# Fitting an antibody to the β-strand surface of PriB

A protein surface that mixes charged and nonpolar groups poses a double problem: a binder must cover the greasy patches while replacing the hydrogen bonds that polar groups would otherwise make with water. This site on the replication restart protein PriB from *Vibrio vulnificus* is such a surface, formed mostly of strands bearing arginines, a glutamine, valines and aromatic rings.

Target sequence: MTNRMELSGTVVKDPIRSQSPAGISHCRFWLEHRSVVVEADLPRQVFCRMPVVVSGKGSQDITQQIVLGSNIKVSGFVAYQTGRNGVGKLVLHADDIIHI

Starting antibody Fv: VH: QVQLVESGGGVVRPGRSLRLSCAASGFTFSKVEMNWVRQAPGKGLEWVAYIDTDGDFIYYRDSVKGRFTISRDDSKNTLYLQMNSLRTEDTAVYYCARPGGDDDGDDSLENQFIVWGLGTTVTVSS VL: DIVMTQSPLSLSVTPGEPASISCRSSQSLLLFSPIGFLDWYLQKPGHSPQLLIYLERFRFSGVPDRFSGSGSGTEYTLKISRVEAEDVGVYYCMQSVRSLRTFGQGTKLEIK

Computed backbone of the complex, before any changes:
């Protein structure tokens, strides 16, 4: 079974760094993607904002150069996460980041 | 029928406040990002403010940042612009504008302004 | 902010003749795309603006094929192959590469 996603875009909010009670580091940010693709033989403008989290021991190293306005490609798995108001969102749990 | 109707314009002195409203109908307002665009008399178009569907992303042009507040009430299908500390250079016709979407049958228009209101006039003068 | 600069700011054209309007951006509008995020609007006298061309070159529904767009990164052009009386108004370019949109200053087109 495969759950792997890539997304490139621009960081559109300041990254937030935190630690869990167990001492696990997290870096959370929003990635804004815009592109033009061909779908059903027609040009389609694609736009989305994806919440991204990087977790674990290596998260500080791979995220340390990410700032508001960074252009990056992220790879990881997607999972549904319930927010504070009970509304769920797809979150990209990234383990690989390439600066563009 | 998709429609946007602005209201709340008027004549005020500098330093006063106004609140503009944009009543939306004919589409699912909560699924659409909204914008304010203005046009001073005899001048060009000037984007003012943006709000996304959830209110999580809000942007302003620099000249109004800190003075204007965009908001939305999805239960009333209404977009707002609270304008504080008004200046003479804020004198303009104010339009609300929305992008395309599912109702328009062409999803490649999600970032273009395809529906505009008729505008409401704000005049700031001594 | 991305600054959009139009030229000319005013244009007087004999009916049936071509017209060309340029728009330059302070930054590339490609954003990892082969097509620029640049749109053209027309505001006819006494009316709200209306979309003409989106994503550099695609005509909006109902726009005549005498309107065409082209560009490269930071330089964009709107062309009208044969100007008609109904084409009178002010033309604006706008970048849509960011949610923080910016317009050009506008180009007023008049009939001679």
């Amino acid at each position: 079974m495969t759950n792997r996603m890539e997304l490139s875009g621009t960081v559109v909010k300041d990254p937030i760094r935190s630690q869990s009670p167990a001492g696990i580091s997290h870096c959370r940010f929003w990635l804004e993607h815009r592109s033009v693709v061909v779908e059903a033989d027609l040009p389609r403008q694609v736009f989305c904002r994806m919440p991204v989290v990087v977790s674990g021991k290596g998260s500080q190293d791979i995220t340390q150069q990410i700032v508001l306005g960074s252009n990056i490609k992220v790879s990881g798995f997607v999972a549904y996460q319930t927010g504070r108001n009970g509304v769920g969102k797809l979150v990209l749990h990234a383990d690989d980041i390439i600066h563009i | 029928q998709v429609q946007l109707v602005e209201s709340g314009g008027g004549v005020v002195r500098p330093g006063r406040s106004l609140r503009l409203s944009c009543a939306a109908s004919g589409f699912t307002f909560s699924k659409v990002e909204m914008n304010w665009v203005r046009q001073a008399p005899g001048k060009g178009l000037e984007w003012v403010a943006y709000i996304d569907t959830d209110g999580d992303f809000i942007y302003y042009r620099d000249s109004v940042k800190g003075r204007f507040t965009i908001s939305r009430d999805d239960s009333k299908n209404t977009l707002y612009l609270q304008m504080n500390s008004l200046r003479t250079e804020d004198t303009a016709v104010y339009y609300c504008a929305r992008p395309g979407g599912d109702d328009d049958g062409d999803d490649s228009l999600e970032n273009q302004f395809i529906v505009w209101g008729l505008g409401t006039t704000v005049t700031v003068s001594s | 902010d991305i600054v959009m600069t139009q030229s000319p700011l005013s244009l007087s054209v004999t009916p049936g003749e071509p017209a060309s309007i340029s728009c330059r951006s302070s930054q590339s509008l490609l954003l990892f795309s082969p097509i620029g995020f640049l749109d053209w609007y027309l505001q006819k006298p006494g009316h709200s603006p209306q979309l003409l061309i989106y994503l550099e070159r695609f005509r909006f529904s109902g726009v005549p094929d005498r309107f065409s767009g082209s560009g490269s990164g930071t330089e964009y052009t709107l062309k009208i192959s044969r100007v008609e009386a109904e084409d009178v108004g002010v033309y604006y370019c706008m970048q849509s590469v960011r949610s923080l949109r910016t317009f050009g200053q506008g180009t007023k087109l008049e009939i001679k």

Antibody residues are marked HC (heavy chain) or LC (light chain) and numbered sequentially along each chain; unmarked residues belong to PriB. Each trial is compared with the best design so far, called the reference. All structures and binding effects here are computed estimates that await experimental testing.

## The third loops and the central strands

Trial 1 changes N to G at HC position 111, P to D at LC position 34 and S to T at LC position 96. HC N111 hydrogen-bonds to R34 and lies against Q45, LC P34 has no lasting contact, and LC S96 grazes R34. The variant slightly outperforms the start in silico and becomes the reference. HC G111 gives up the asparagine's contacts, the LC substitutions add none, and HC E110 now meets Q45. Glycine may let the loop settle differently, but no substitution can be credited alone.

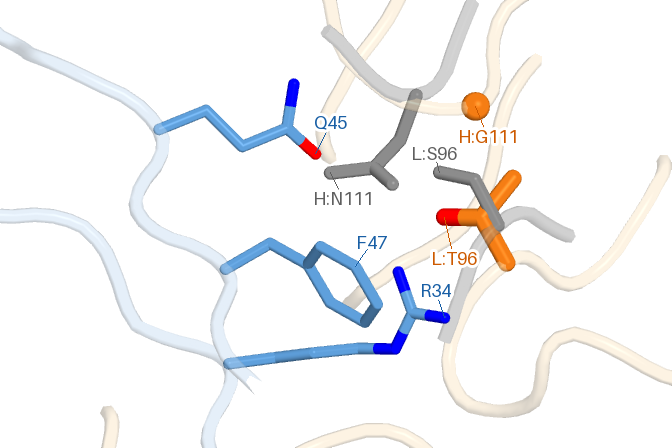
N to G at HC position 111 and S to T at LC position 96, with old side chains gray, new ones orange, and target R34, Q45 and F47 blue. Throughout, dashed lines are the polar contacts of just the one model drawn; a bond that most other predictions lack is treated as absent in the text.

## The HC CDR2 face

Trial 2 substitutes Y to Q at HC position 50, F to Q at HC position 57 and L to Q at LC position 55. HC Y50 hydrogen-bonds to R49, HC F57 covers V12, K13, W30 and R49, and LC L55 touches V36 and Q45. In silico, this design underperforms by a wide margin. No reliable binding geometry emerges, perhaps because flexible, polar glutamines replace so much nonpolar surface.

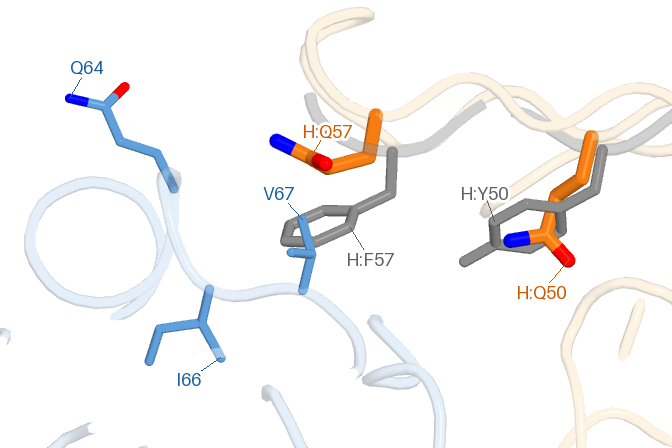
F to Q at HC position 57 and Y to Q at HC position 50, with the reference superimposed, beside Q64, I66 and V67.

Trial 3 combines D to E at HC position 56, F to V at HC position 57 and F to S at LC position 37. HC D56 engages K13 and K89, HC F57 covers the W30 patch, and LC F37 rests on R34 and S35. The combination greatly underperforms in silico. It cannot be placed confidently on PriB, and removing two aromatic rings is a plausible cause.

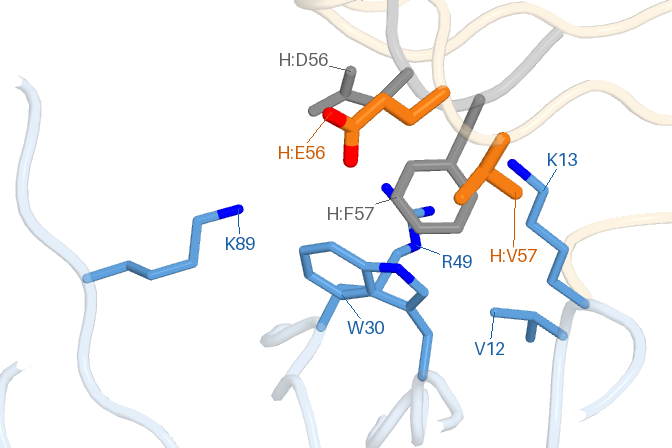
F to V at HC position 57 and D to E at HC position 56, with V12, K13, W30, R49 and K89.

## Around P43, R44 and Q45

Trial 4 changes Q to S at HC position 112, where glutamine hydrogen-bonds to Q45. Serine underperforms in silico. It makes no steady contact, probably because it is too short to reach, although packing also shifts elsewhere and may share the blame.

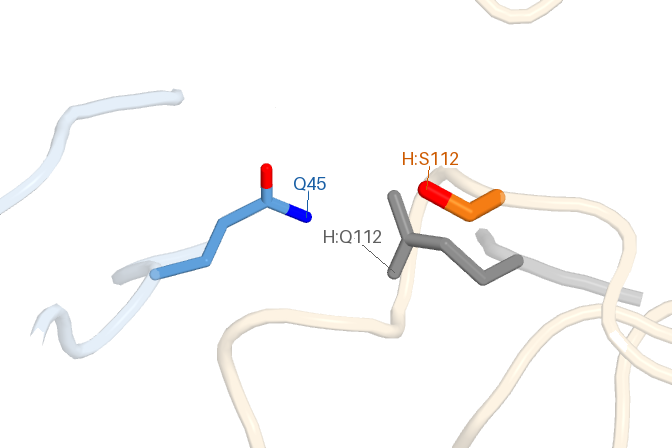
Q to S at HC position 112, beside Q45.

Trial 5 changes F to W at LC position 58, where phenylalanine only brushes P43. Tryptophan outperforms it in silico and is carried forward. LC W58 lies against V38 and P43 and hydrogen-bonds to the D41 backbone, while HC D107 and HC S108 gain backbone hydrogen bonds with Q45. The larger indole probably suits this edge because it reaches both nonpolar residues and offers an NH donor that phenylalanine lacks.

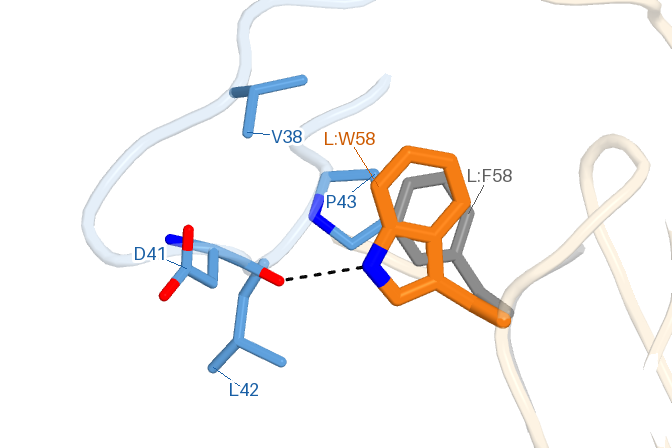
F to W at LC position 58, with V38, D41, L42 and P43.

Trial 6 introduces E to D at HC position 33, Q to S at HC position 112 and L to G at LC position 31. HC E33 has no steady partner in the reference, HC Q112 bonds to Q45, and LC L31 leans on R34. The variant ties in silico, so the reference stays. The HC Q112 bond disappears, but LC F32 gains contact with H33 and a main-chain hydrogen bond with R34. The neighboring glycine may permit this approach, offsetting the serine's cost.

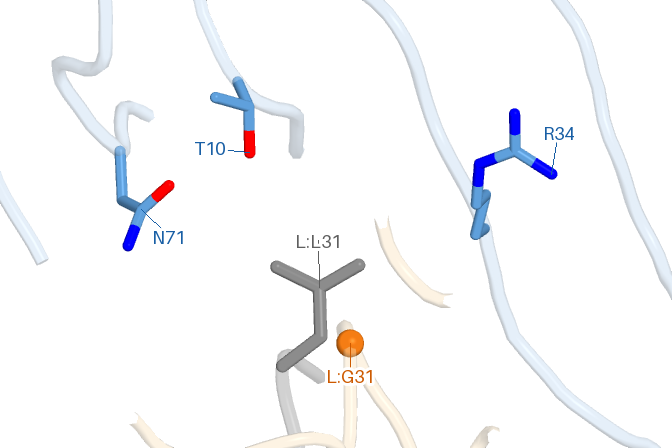
L to G at LC position 31, with T10, R34 and N71.

Trial 7 substitutes T to H at LC position 96, where threonine lightly touches R34. The result underperforms in silico. Histidine merely skims R34 and Q45, and despite gains elsewhere, LC V97 loses its backbone hydrogen bond to R34. The bulkier ring may displace the loop.

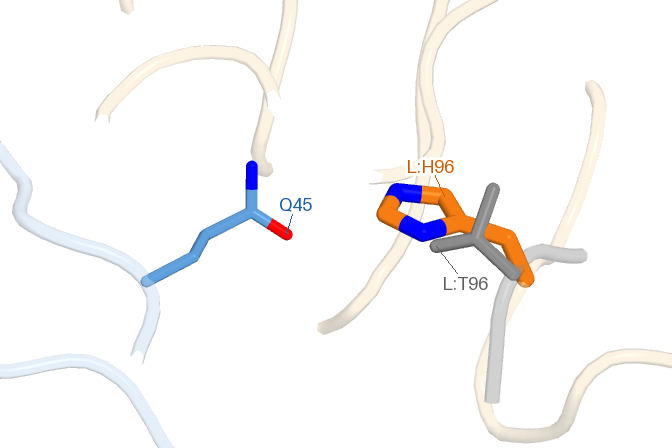
T to H at LC position 96, near Q45.

Trial 8 alters HC alone: D to P at position 107, E to K at position 110 and Q to T at position 112. HC D107 forms a salt bridge with R44, HC E110 lies against F47, and all three hydrogen-bond with Q45. Performance in silico is about level, and the reference stands. Proline keeps only packing against R44, threonine loses Q45, and lysine preserves the glutamate's contacts. The contacts do not explain why these losses cost so little.

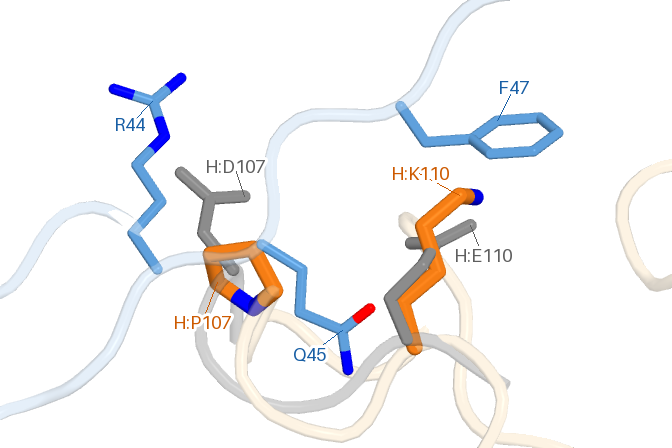
E to K at HC position 110 and D to P at HC position 107, with R44, Q45 and F47.

## From W30 across to P43

Trial 9 also stays within HC: F to Y at position 57, D to E at position 107 and S to I at position 108. HC F57 covers the W30 patch, while HC D107 and HC S108 hold the stretch from P43 to Q45. The design underperforms severely in silico, yielding no dependable pose. An added hydroxyl may fit the patch poorly, or larger side chains may disturb HC CDR3; the trial cannot separate these causes.

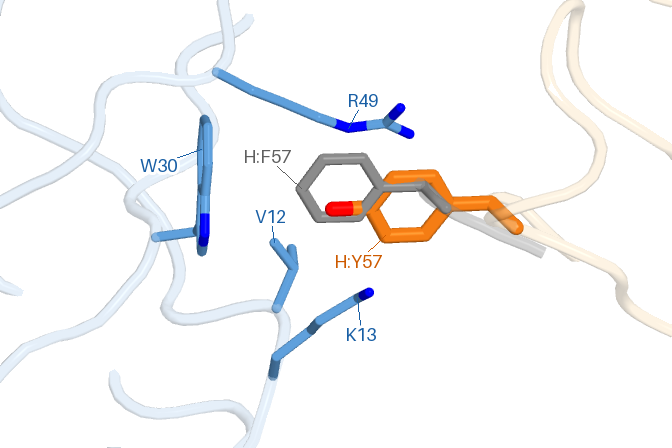
F to Y at HC position 57, with V12, K13, W30 and R49.

Trial 10 makes D to Y at HC position 56, D to E at HC position 107 and L to Y at LC position 55. HC D56 bonds to K13, HC D107 engages R44 and Q45, and LC L55 sits among V36, P43 and Q45. This set underperforms in silico. The tyrosines add hydrogen bonds to W30 and Q45, and HC E107 keeps the salt bridge, but HC positions 107 and 108 lose their backbone bonds with Q45. Those losses may outweigh the additions.

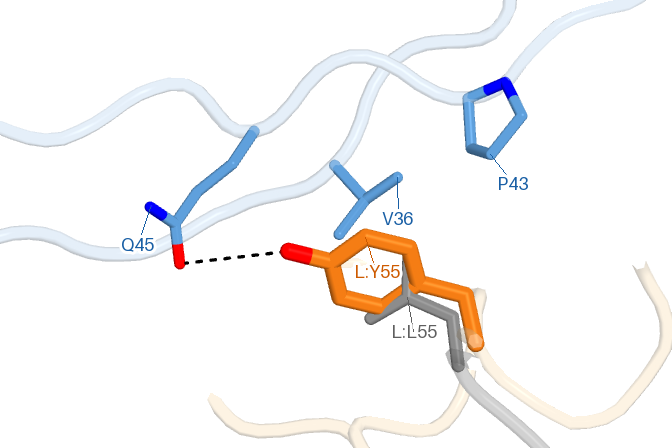
L to Y at LC position 55, with V36, P43 and Q45.

## The LC face and neighboring HC loops

Trial 11 changes LC: L to Y at position 31, F to N at position 32 and S to Q at position 99. LC L31 touches R34, LC F32 covers S8, G9, N71 and I100, and LC S99 hydrogen-bonds to R34 and R49. In silico, the variant underperforms. Tyrosine bonds to T10 and asparagine to the R34 backbone, but the phenyl ring's packing vanishes and glutamine scarcely engages either arginine. The new bonds apparently fail to compensate.

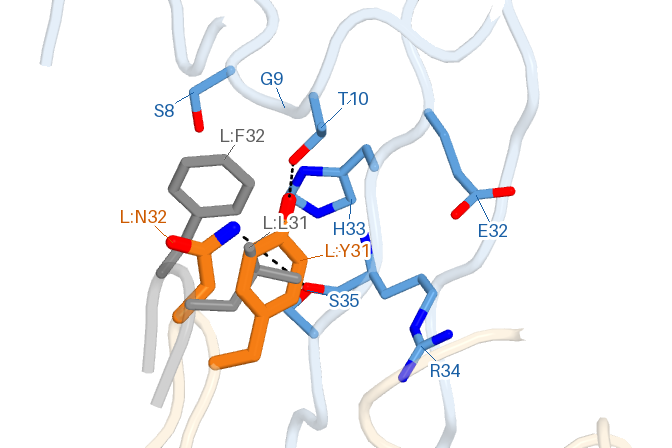
F to N at LC position 32 and L to Y at LC position 31, with S8 to T10 and E32 to S35.

Trial 12 brings E to N at HC position 110, Y to I at LC position 54 and L to T at LC position 55. HC E110 contacts Q45 and F47, framework residue LC Y54 touches P43, and LC L55 spans V36, P43 and Q45. Together the substitutions underperform in silico. Asparagine bonds to the Q45 and V46 backbone and threonine to Q45, but both LC positions release P43. Uncovering this nonpolar patch probably contributes.

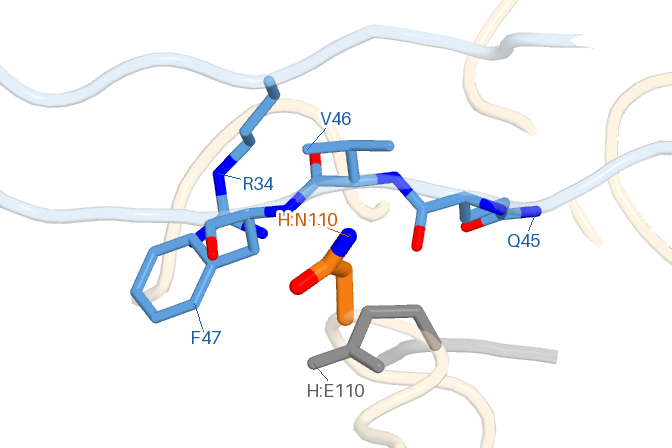
E to N at HC position 110, with R34, Q45, V46 and F47.

Trial 13 returns to LC with F to N at position 32, F to N at position 37 and S to D at position 99. LC F32 covers the I100 patch, LC F37 lies along R34 to V36, and LC S99 bridges R34 and R49. The design underperforms heavily in silico. Aspartate forms salt bridges with both arginines but sits near the like-charged E32, the pose shifts, and HC CDR3 loses backbone bonds with Q45. Lost aromatic packing and charge repulsion may both matter.

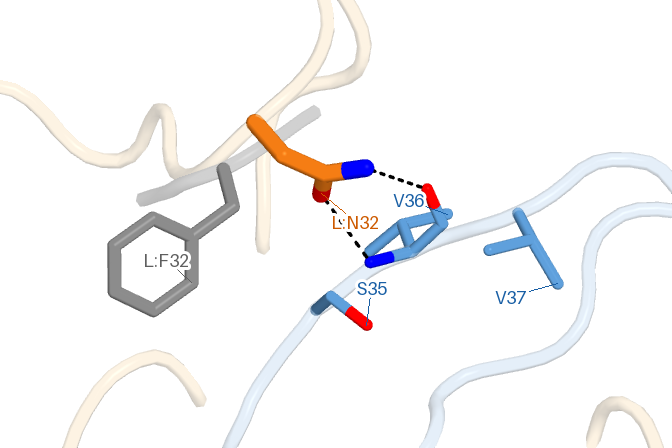
F to N at LC position 32, with the reference superimposed, beside S35, V36 and V37.

Trial 14 tests further LC substitutions: F to T at position 32, S to L at position 33 and V to Q at position 97. LC F32 occupies the I100 patch, LC S33 grazes S35 and V36, and LC V97 makes a backbone bond with R34. This variant underperforms the reference in silico. Threonine contacts S35 and V36 instead, leucine reaches V37 and V38, and glutamine loses the R34 bond. The new packing seems a poor exchange for what is surrendered.

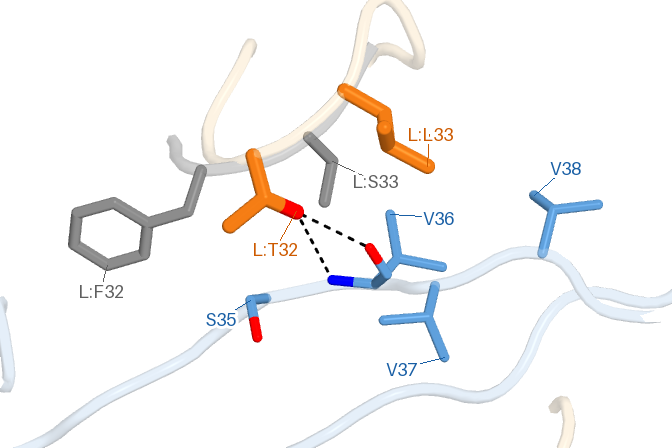
F to T at LC position 32 and S to L at LC position 33, with the reference superimposed, beside S35 to V38.

Trial 15 joins Y to E at HC position 50, I to Y at LC position 35 and L to N at LC position 55. HC Y50 bonds to R49, while both LC residues touch V36. In silico, the design greatly underperforms. Without a trustworthy pose the cause is uncertain, though disrupted aliphatic packing around V36 is one candidate.

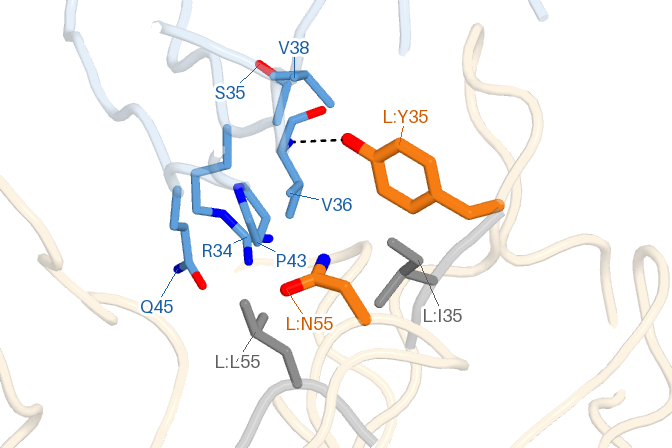
I to Y at LC position 35 and L to N at LC position 55, with V36, V38, P43 and Q45.

Trial 16 makes D to G at HC position 102, E to K at HC position 110 and L to G at LC position 31. HC D102 has no lasting contact, HC E110 meets Q45 and F47, and LC L31 rests on R34. The variant outperforms in silico and becomes the reference. HC G102 remains without a partner, lysine retains the glutamate's contacts, and LC G31 only brushes R34. LC F32 again gains H33 and the main-chain bond with R34, and LC S33 settles against S35. Glycine may let LC CDR1 lie closer to the strand, although the individual effects remain unresolved.

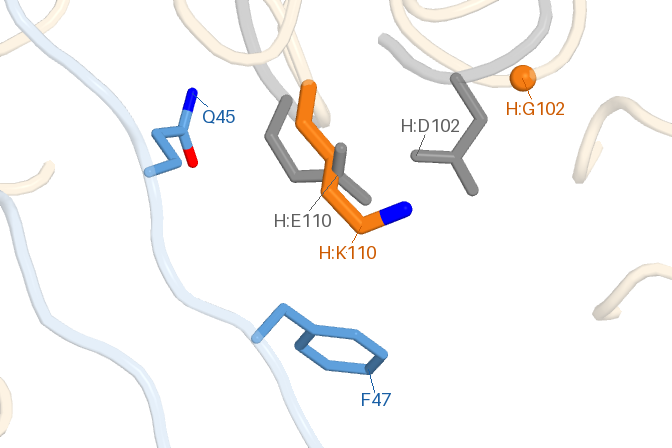
E to K at HC position 110 and D to G at HC position 102, with Q45 and F47.

## The whole interface

The best design carries the substitutions of trials 1, 5 and 16. It far outperforms the start in silico, with moderate confidence in its predicted interface.

Final sequence: VH: QVQLVESGGGVVRPGRSLRLSCAASGFTFSKVEMNWVRQAPGKGLEWVAYIDTDGDFIYYRDSVKGRFTISRDDSKNTLYLQMNSLRTEDTAVYYCARPGGGDDGDDSLKGQFIVWGLGTTVTVSS VL: DIVMTQSPLSLSVTPGEPASISCRSSQSLLGFSDIGFLDWYLQKPGHSPQLLIYLERWRFSGVPDRFSGSGSGTEYTLKISRVEAEDVGVYYCMQTVRSLRTFGQGTKLEIK

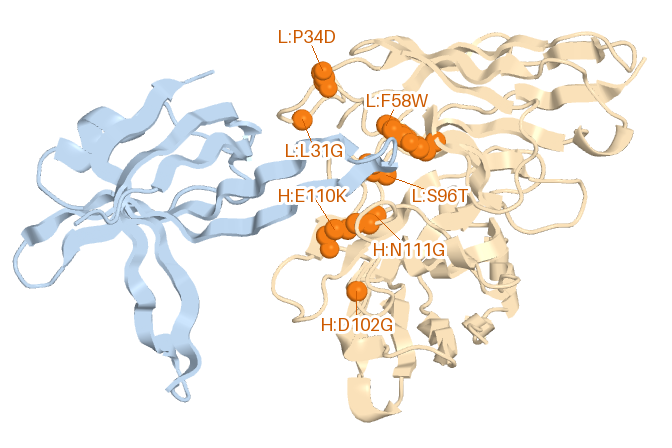
The final complex, with PriB pale blue, the antibody pale orange and side chains that differ from the start as orange spheres.

The predictions favor nonpolar cover around a hydrogen-bonded center. The clearest single gain is tryptophan at LC position 58, against V38 and P43. Combined substitutions also suggest keeping phenylalanine at HC position 57 and LC positions 32 and 37, and leucine at LC position 55.

At the center, the models favor HC D107 and HC S108 for backbone bonds with Q45, a glutamine long enough to reach it from HC position 112, and a small hydroxyl at LC position 99 between R34 and R49. Glycine at LC position 31 accompanies main-chain pairing with R34, while HC position 110 accepts a long side chain of either charge. The predictions discourage histidine at LC position 96, trading nonpolar packing for small polar groups, and adding side-chain bonds at the expense of the backbone bonds around Q45.